# Side-chain edits to a minibinder against a DHHA1 domain-containing protein

The starting design was an 87-residue minibinder that paired its first strand with a strand of the target, a DHHA1 domain-containing protein from a Flavobacteriales bacterium. All structures and binding changes here were computed, not measured.

Target sequence: MNYGLSVKGVRLAAFFMERPDRVKISMRSKGLLPVDRFLSAHFDGGGHANAAGGQSTAPLPEVVARFMELLPSFIAAHPE

Starting binder: GKKRRRRPVFIIINVDGDKGRVTVNIFRDDEDDDDDDDDDDDDRAFRRAMRIARRRKPGAIEMPLSDMPKSADAVLAAIAAAEAEEE

Computed backbone of the complex, before any changes:
């Protein structure tokens, strides 16, 4: 039963929420892709390996740009 | 008193690992939701965002995963457009 990730081929979903003083980030993943480590390393976050949250006080465009720069390396590091 | 609120923007990024593709959806959150509550945000916020993405804004940005850093400009432009809207 795939909670929130029932689309075939989707391995990770990220969700960014604009708040008055920060951007909140939520991530979900399937399998052995520990999004809590990604968020704790880069976005002041934590949680469970396949369901974690983070945040940043940077503007939304900057948060998203950093996420897009960092994510491919994170995924490449976790086929191991 | 008066109410002058900007509607927040939110973004959903989905990664298809089997095909190495990424889909980005950018849209505003507005009063369609009316705040039922707000603290159970593990599931509720995520499901709400997925509902909104399916219903309101079909314009997704797609890119190869390897191109994500290179494609950031298109996503940033879409964010800026969503933030610049006025009522």
């Amino acid at each position: 039963m795939n909670y929130g990730l029932s689309v075939k081929g989707v391995r990770l979903a990220a969700f960014f929420m604009e708040r008055p003083d920060r951007v909140k980030i939520s991530m979900r993943s399937k399998g052995l892709l520990p999004v809590d480590r990604f968020l704790s390393a880069h976005f002041d976050g934590g949680g469970h390996a396949n369901a974690a949250g983070g945040q940043s006080t940077a503007p939304l465009p900057e948060v998203v740009a950093r996420f897009m720069e960092l994510l491919p390396s994170f995924i490449a590091a976790h086929p191991e | 008193g008066k109410k002058r609120r900007r509607r927040p923007v939110f973004i959903i990024i989905n990664v298809d690992g089997d095909k190495g593709r990424v889909t980005v959806n950018i849209f505003r959150d507005d009063e369609d939701d009316d705040d039922d509550d707000d603290d159970d945000d593990d599931d509720r916020a995520f499901r709400r965002a997925m509902r909104i993405a399916r219903r309101r804004k079909p314009g997704a940005i797609e890119m190869p995963l390897s191109d994500m850093p290179k494609s950031a400009d298109a996503v940033l432009a879409a964010i800026a457009a969503a933030e610049a809207e006025e009522e």

Binder residues V9, I11, I13 and V15 made backbone hydrogen bonds to target E18, F16, A14 and L12, respectively. The binder's first helix rested against target F15 and R28, and its second lay along a largely hydrophobic helical stretch from target L60 to I75.

A script chose the edits. Each variant was built on, and compared with, the best design so far, which I'll call the incumbent.

## The paired strand and its surroundings

The variant carrying F10M and A72I was predicted to bind more tightly than the starting design. On the binder's second helix, A72 had touched only target M68, while the larger isoleucine also reached A65 and E69. On the strand, position 10 traded target M17 for F15. Fuller packing between the helices is a plausible explanation, though neither edit was tested alone. Both were carried forward.

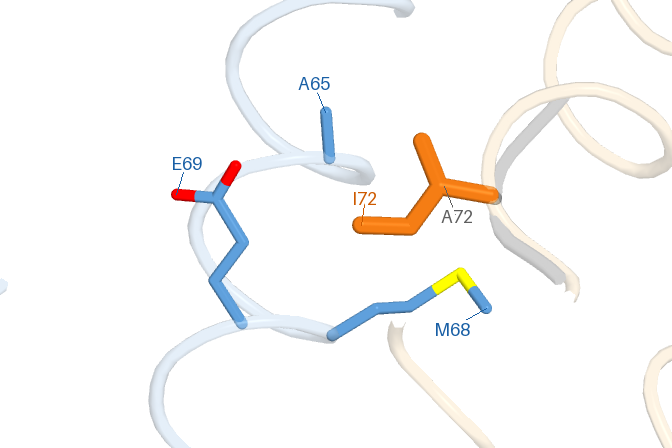
A72I is shown with the old side chain in gray, the new one in orange, and target A65, M68 and E69 in blue. In every panel, a dashed line is a polar contact in that particular model; the text follows the consensus of the predictions, so the two can differ.

With I13L and L65V, the computed affinity held about steady. Leucine at strand position 13 kept the backbone bond to target A14 and the contact with F67, but lost F16. Valine at loop position 65 still reached target P72 and I75, and binder D42 gained a backbone hydrogen bond to target R28. The conservative pair seemed tolerated but was not kept.

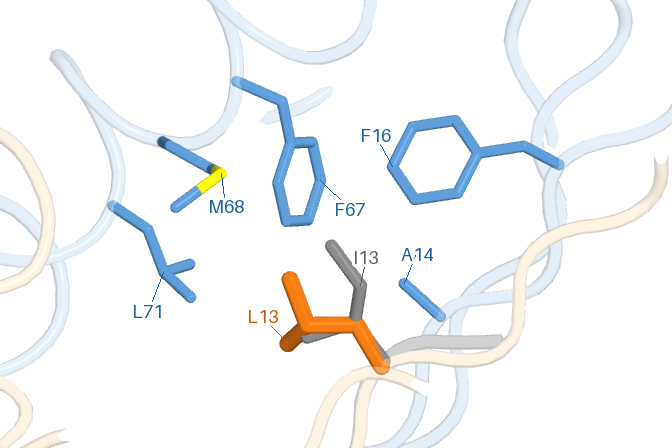
I13L is shown with target A14, F16, F67, M68 and L71.

D33E was predicted to leave binding essentially unchanged. Neither acid at this binder loop position had a lasting contact with the target in this comparison, so an extra methylene presumably had little to affect. The incumbent stayed.

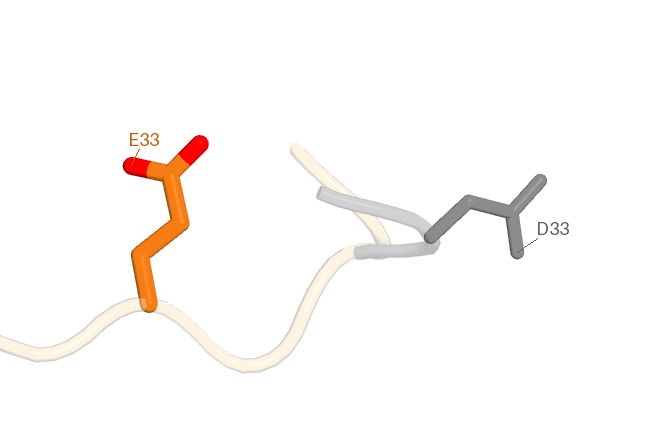
D33E is shown with the old binder laid onto the new pose and no target residue near enough to draw.

For V9K with V15K, the prediction was a decline from the incumbent. Binder V9 had hydrogen-bonded to target E18 and packed against L60, whereas lysine only grazed the target strand. Binder K15 still paired through its backbone but no longer packed against target L12. Long, charged side chains probably suited these hydrophobic spots poorly, and both valines stayed.

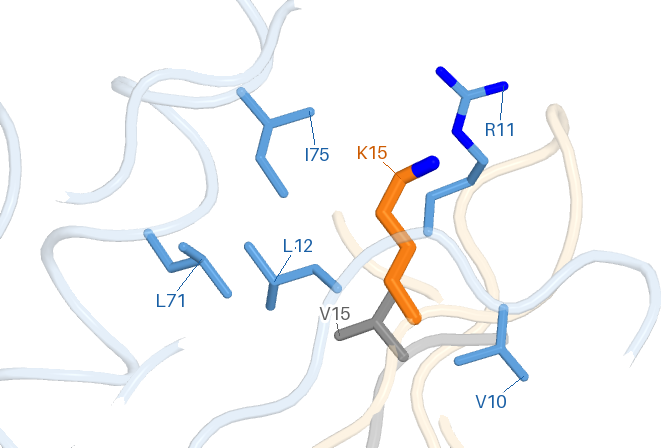
V15K is shown with target V10, R11, L12, L71 and I75.

## The strand and its flanking helices

Adding I11L and A45L to the incumbent improved its modelled grip on the target. Binder L11 kept its backbone bond and packing with target F16 and exchanged L60 for V64. On the first helix, A45 had hardly reached target F15, but leucine lay against M17. Binder M10 also picked up target M17, and binder M50 met target F15. Better coverage of this nonpolar patch may have helped, although the credit could not be divided. Both edits entered the incumbent.

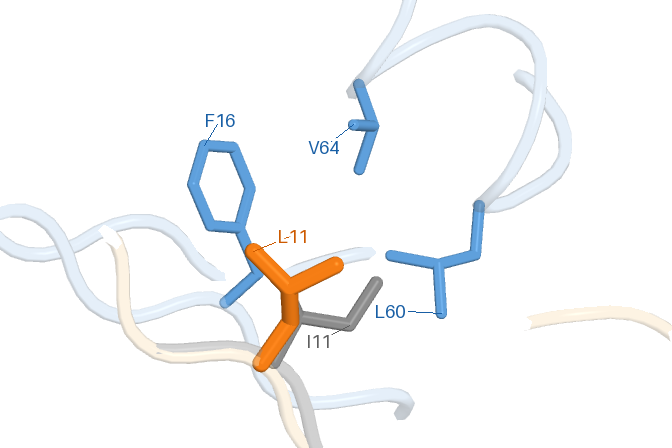
I11L is shown with target F16, L60 and V64.

The variant with A53E and M68L was predicted to bind less tightly than the new incumbent. Binder A53, on the first helix, had packed against target Y3 and made a backbone hydrogen bond to it, and glutamate did neither. Binder L68 kept the methionine's partners, the target's own M68, L71 and P72, though binder M63 lost target M68. Losing Y3 was the more visible change, but either edit could have contributed, and neither was kept.

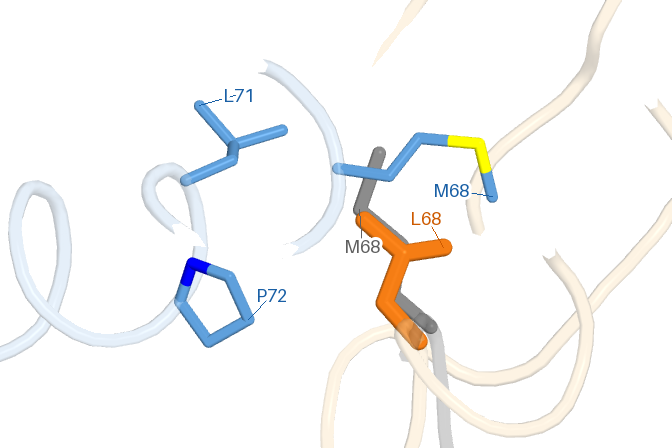
Binder edit M68L is shown with target M68, L71 and P72.

## The strand's end and the acidic loop

With D16G and D37E, the predicted affinity declined. Binder D16, at the end of the paired strand, had rested against target G9, and glycine only brushed that region. Loop position 37 had no stable contact with either acid. That pointed toward the glycine, which removes a side chain and loosens the backbone, without proving it responsible. The pair was dropped.

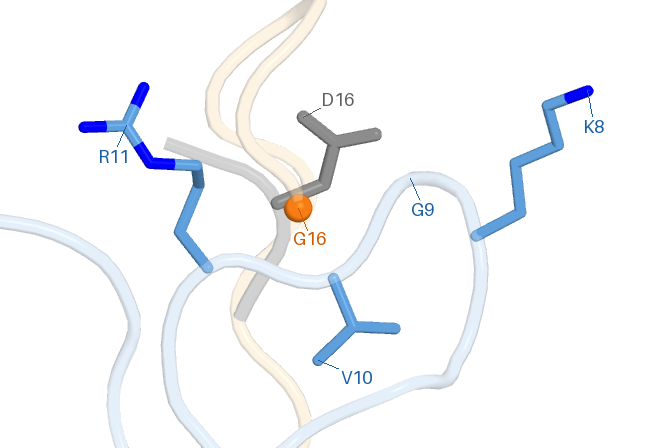
D16G is shown with target K8, G9, V10 and R11.

D33M was predicted to weaken binding. In the model of this incumbent, binder D33 formed a salt bridge with target R19, which neutral methionine could not replace. Since glutamate had been tolerated earlier, when no bridge was seen, the charge may have mattered more than the side chain's length. Aspartate stayed.

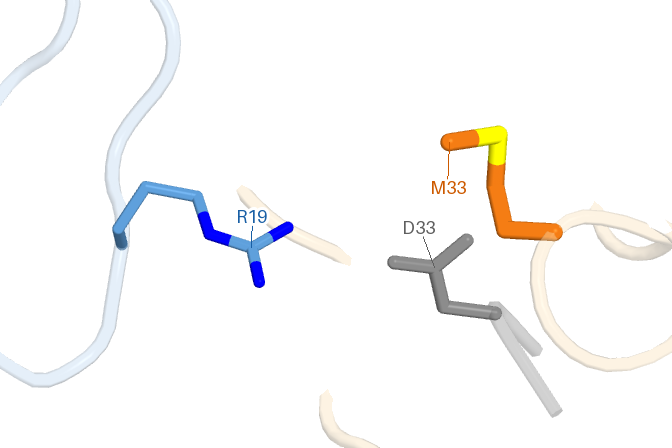
D33M is shown with target R19.

## Packing along the sheet and helices

For N14S with I79L, the computed result was a step down from the incumbent. Binder N14 had hydrogen-bonded to the backbone of target G4 and packed against V10, and the shorter serine kept neither interaction. On the second helix, L79 held target L60 and P61 but lost V64. Binder V9 also lost its backbone pairing with target E18. Both sites gave something up, so either might have caused the decline, and neither edit was retained.

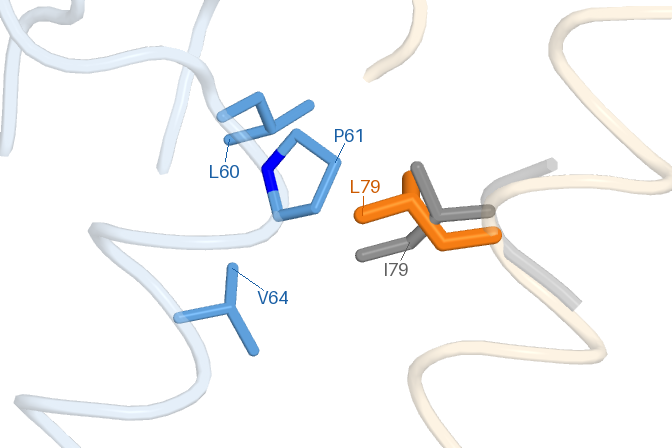
I79L is shown with target L60, P61 and V64.

Putting D43F and L45I into the incumbent loosened its predicted hold. Both sat on the first helix, where phenylalanine removed the salt bridge from binder D43 to target R28. Isoleucine at 45 met target F15 and S26 in place of M17, and binder M50 lost target F15. The missing charge pair or the awkwardness of a beta-branched residue in a helix could each have contributed. The incumbent stood.

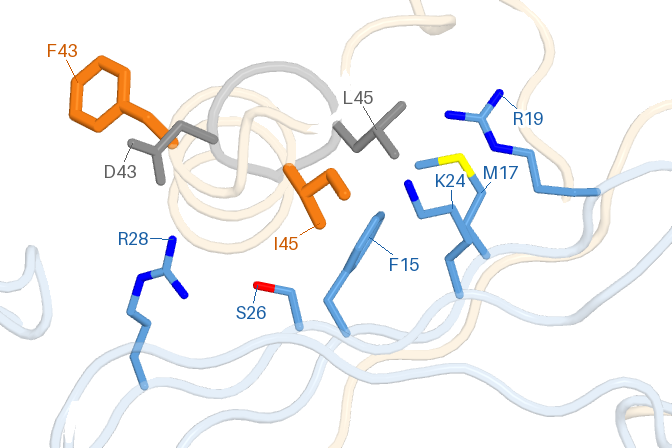
L45I and D43F are shown with target F15, M17, R19, K24, S26 and R28.

The D16E variant was expected to bind less tightly than the incumbent. Glutamate kept the charge at the strand's end, still touched target G9 and added V10, so the contacts did not explain the loss. Together with the glycine variant, it suggested a preference for aspartate, which stayed.

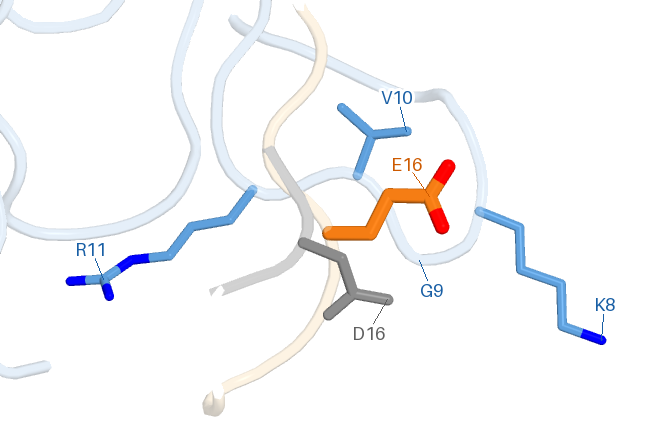
D16E is shown with target K8, G9, V10 and R11.

With D37E and L45E, the modelled affinity fell. Loop position 37 again had no lasting partner. Binder E45 formed a salt bridge with target R19 but gave up the leucine's packing against M17, and binder D16 lost target G9. The new charge pair apparently did not make up for what was lost, perhaps because partly burying a carboxylate means stripping away its water. Both edits were discarded.

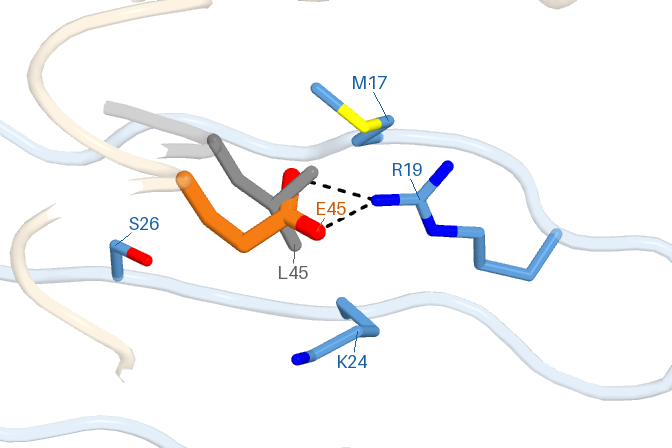
L45E is shown with target M17, R19, K24 and S26.

L11G together with M68F was predicted to weaken binding. Glycine preserved the backbone bond to target F16 but had no side chain to set against F16 or V64. Binder F68 touched the same target residues as the methionine had. The emptied space beside the strand seemed the likelier cause, though the bulkier ring could not be cleared of blame. Neither edit went forward.

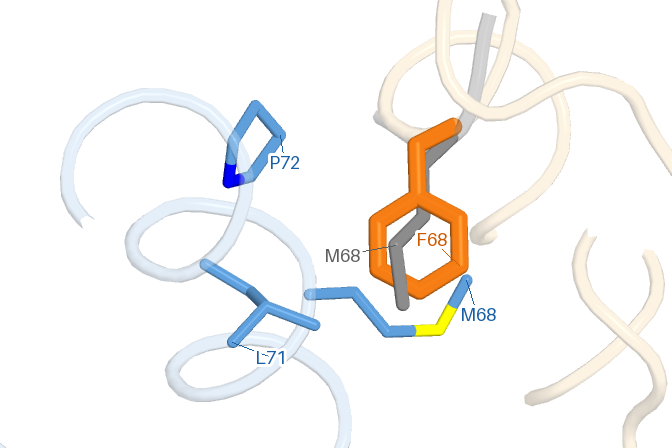
Binder edit M68F is shown with target M68, L71 and P72.

For L11R, the prediction was a steep decline from the incumbent. Arginine lost the leucine's packing and the backbone bond to target F16, only skimming A14, F16 and L60. The binder shifted its pose, and its V9 lost both hydrogen bonding and packing with target E18. A large, charged side chain apparently could not fit this hydrophobic site without disrupting the strand pairing, and leucine stayed.

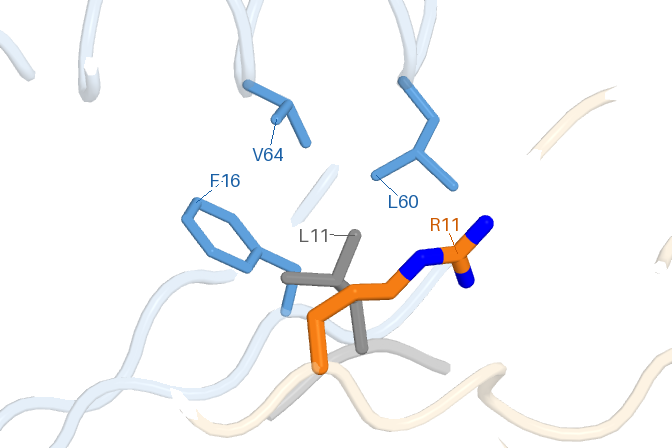
L11R is shown with target F16, L60 and V64.

Introducing P8G and M63F loosened the incumbent's computed grip. Binder P8, in the loop leading into the paired strand, had packed against target E18. Glycine scarcely touched it, and neighboring V9 stopped packing there too. On the third strand, F63 still met target M68, while binder I79 lost target P61. A floppier entry to the strand was one possible cause, but the edits were not separated. Both were dropped.

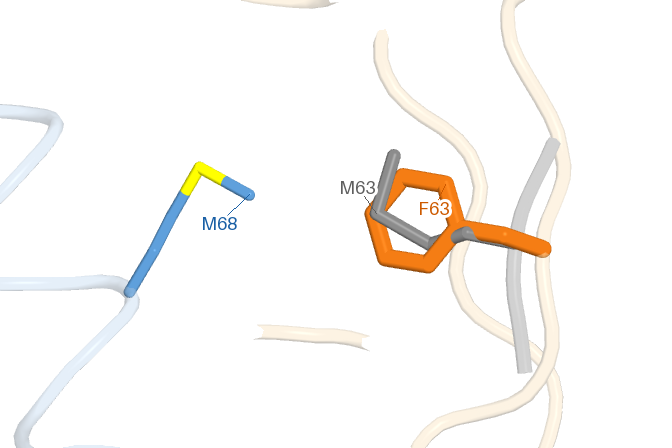
M63F is shown with target M68.

The variant with I79L alone was predicted to bind less tightly than the incumbent. Isoleucine had spanned target L60, P61 and V64 from the second helix. Leucine missed P61 here, as it had missed V64 when combined with N14S. The two side chains are isomers, so shape probably made the difference, and I79 was retained.

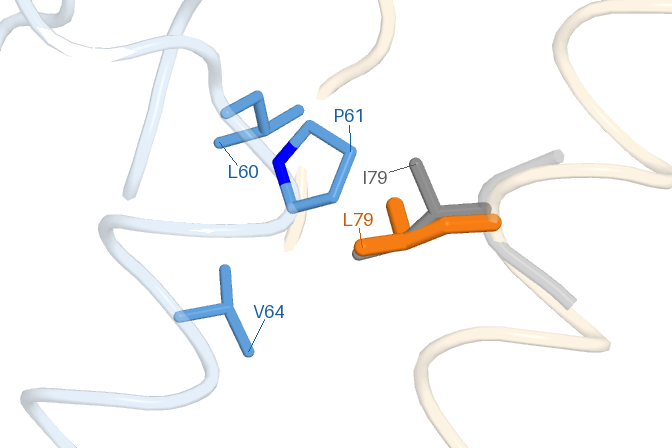
I79L is shown beside target L60, P61 and V64.

## The helix faces and the loop

With F46M, the predicted affinity improved. On the first helix, methionine packed against target F15 and R28 just as phenylalanine had, while binder L11 gained target L60. The unchanged partners offered no direct explanation, though a flexible side chain may have settled against them more easily than a rigid ring. This variant became the incumbent.

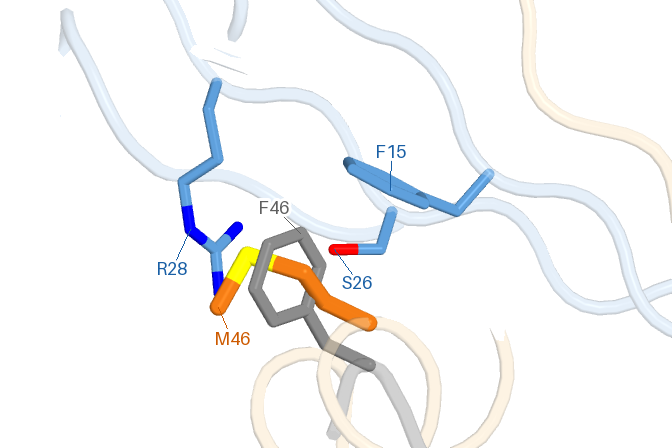
F46M is shown with target F15, S26 and R28.

E31V together with I72K was predicted to weaken binding greatly. Loop position 31 had no stable contact before or after. Binder K72 formed a salt bridge with target E69 and kept M68, but lost A65. Despite some new packing elsewhere, binder L11, I12 and N14 lost their contacts with target L60, Y3 and G4, respectively. Placing a charge between the packed helices was the likelier cause, although it was not tested alone. Neither edit was kept.

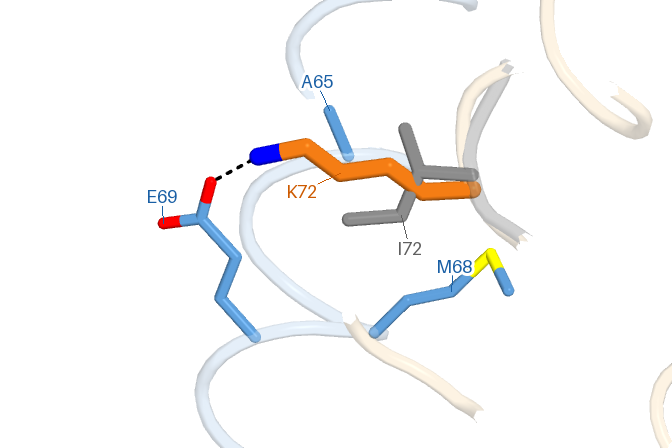
I72K is shown with target A65, M68 and E69.

Adding D36L to the incumbent left its modelled grip about the same. The loop aspartate had no lasting target partner, whereas leucine reached target M17. That residue was already contacted by binder M10 and L45, so further coverage may have added little. The edit was not adopted.

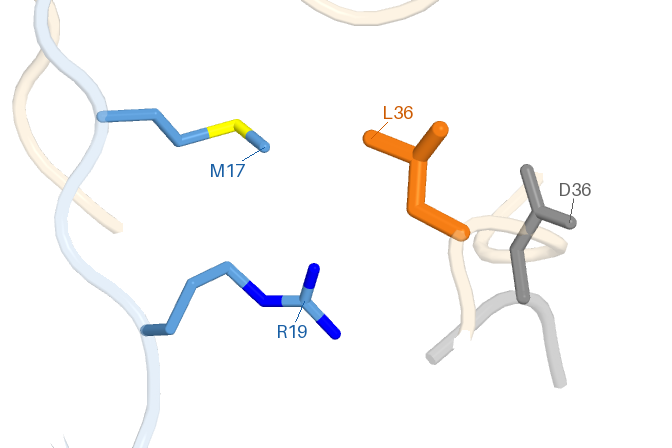
D36L is shown with target M17 and R19.

## The whole interface

The best design was the incumbent established by F46M, carrying F10M, I11L, A45L, F46M and A72I. It was predicted to bind far better than the starting design, and its interface was modelled with confidence.

Final binder: GKKRRRRPVMLIINVDGDKGRVTVNIFRDDEDDDDDDDDDDDDRLMRRAMRIARRRKPGAIEMPLSDMPKSIDAVLAAIAAAEAEEE

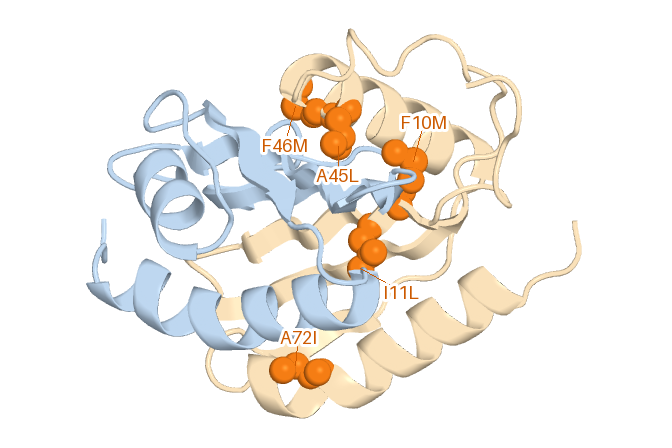
The final complex is shown with the target in pale blue, the binder in pale orange, and the side chains that differ from the start as orange spheres.

The predictions favored a binder strand paired with target L12 through E18, with aliphatic side chains at binder positions 9, 11, 13 and 15. Position 11 looked especially sensitive: leucine fitted against target F16, L60 and V64, while arginine alone displaced the binder. P8, N14 and D16 were best left in place, although only position 16 was tested singly.

Against the target's helices, the favored designs presented hydrophobic residues, with isoleucine at binder positions 72 and 79 and methionine at 63 and 68. Over target F15 and M17, they used binder M10, L45 and M46, of which only M46 had its benefit isolated. Acids suited the margins, where binder D33 and D43 met target R19 and R28.

The predictions went against variants that put charge at binder positions 9, 11, 15, 45, 53 or 72, or glycine at 8, 11 or 16, though most of that evidence came from paired edits. Both variants that traded a hydrophobic side chain for a new salt bridge fared worse. On the modelled evidence, this target preferred intact strand pairing, well-shaped nonpolar side chains on either side of it, and complementary charges at the edge.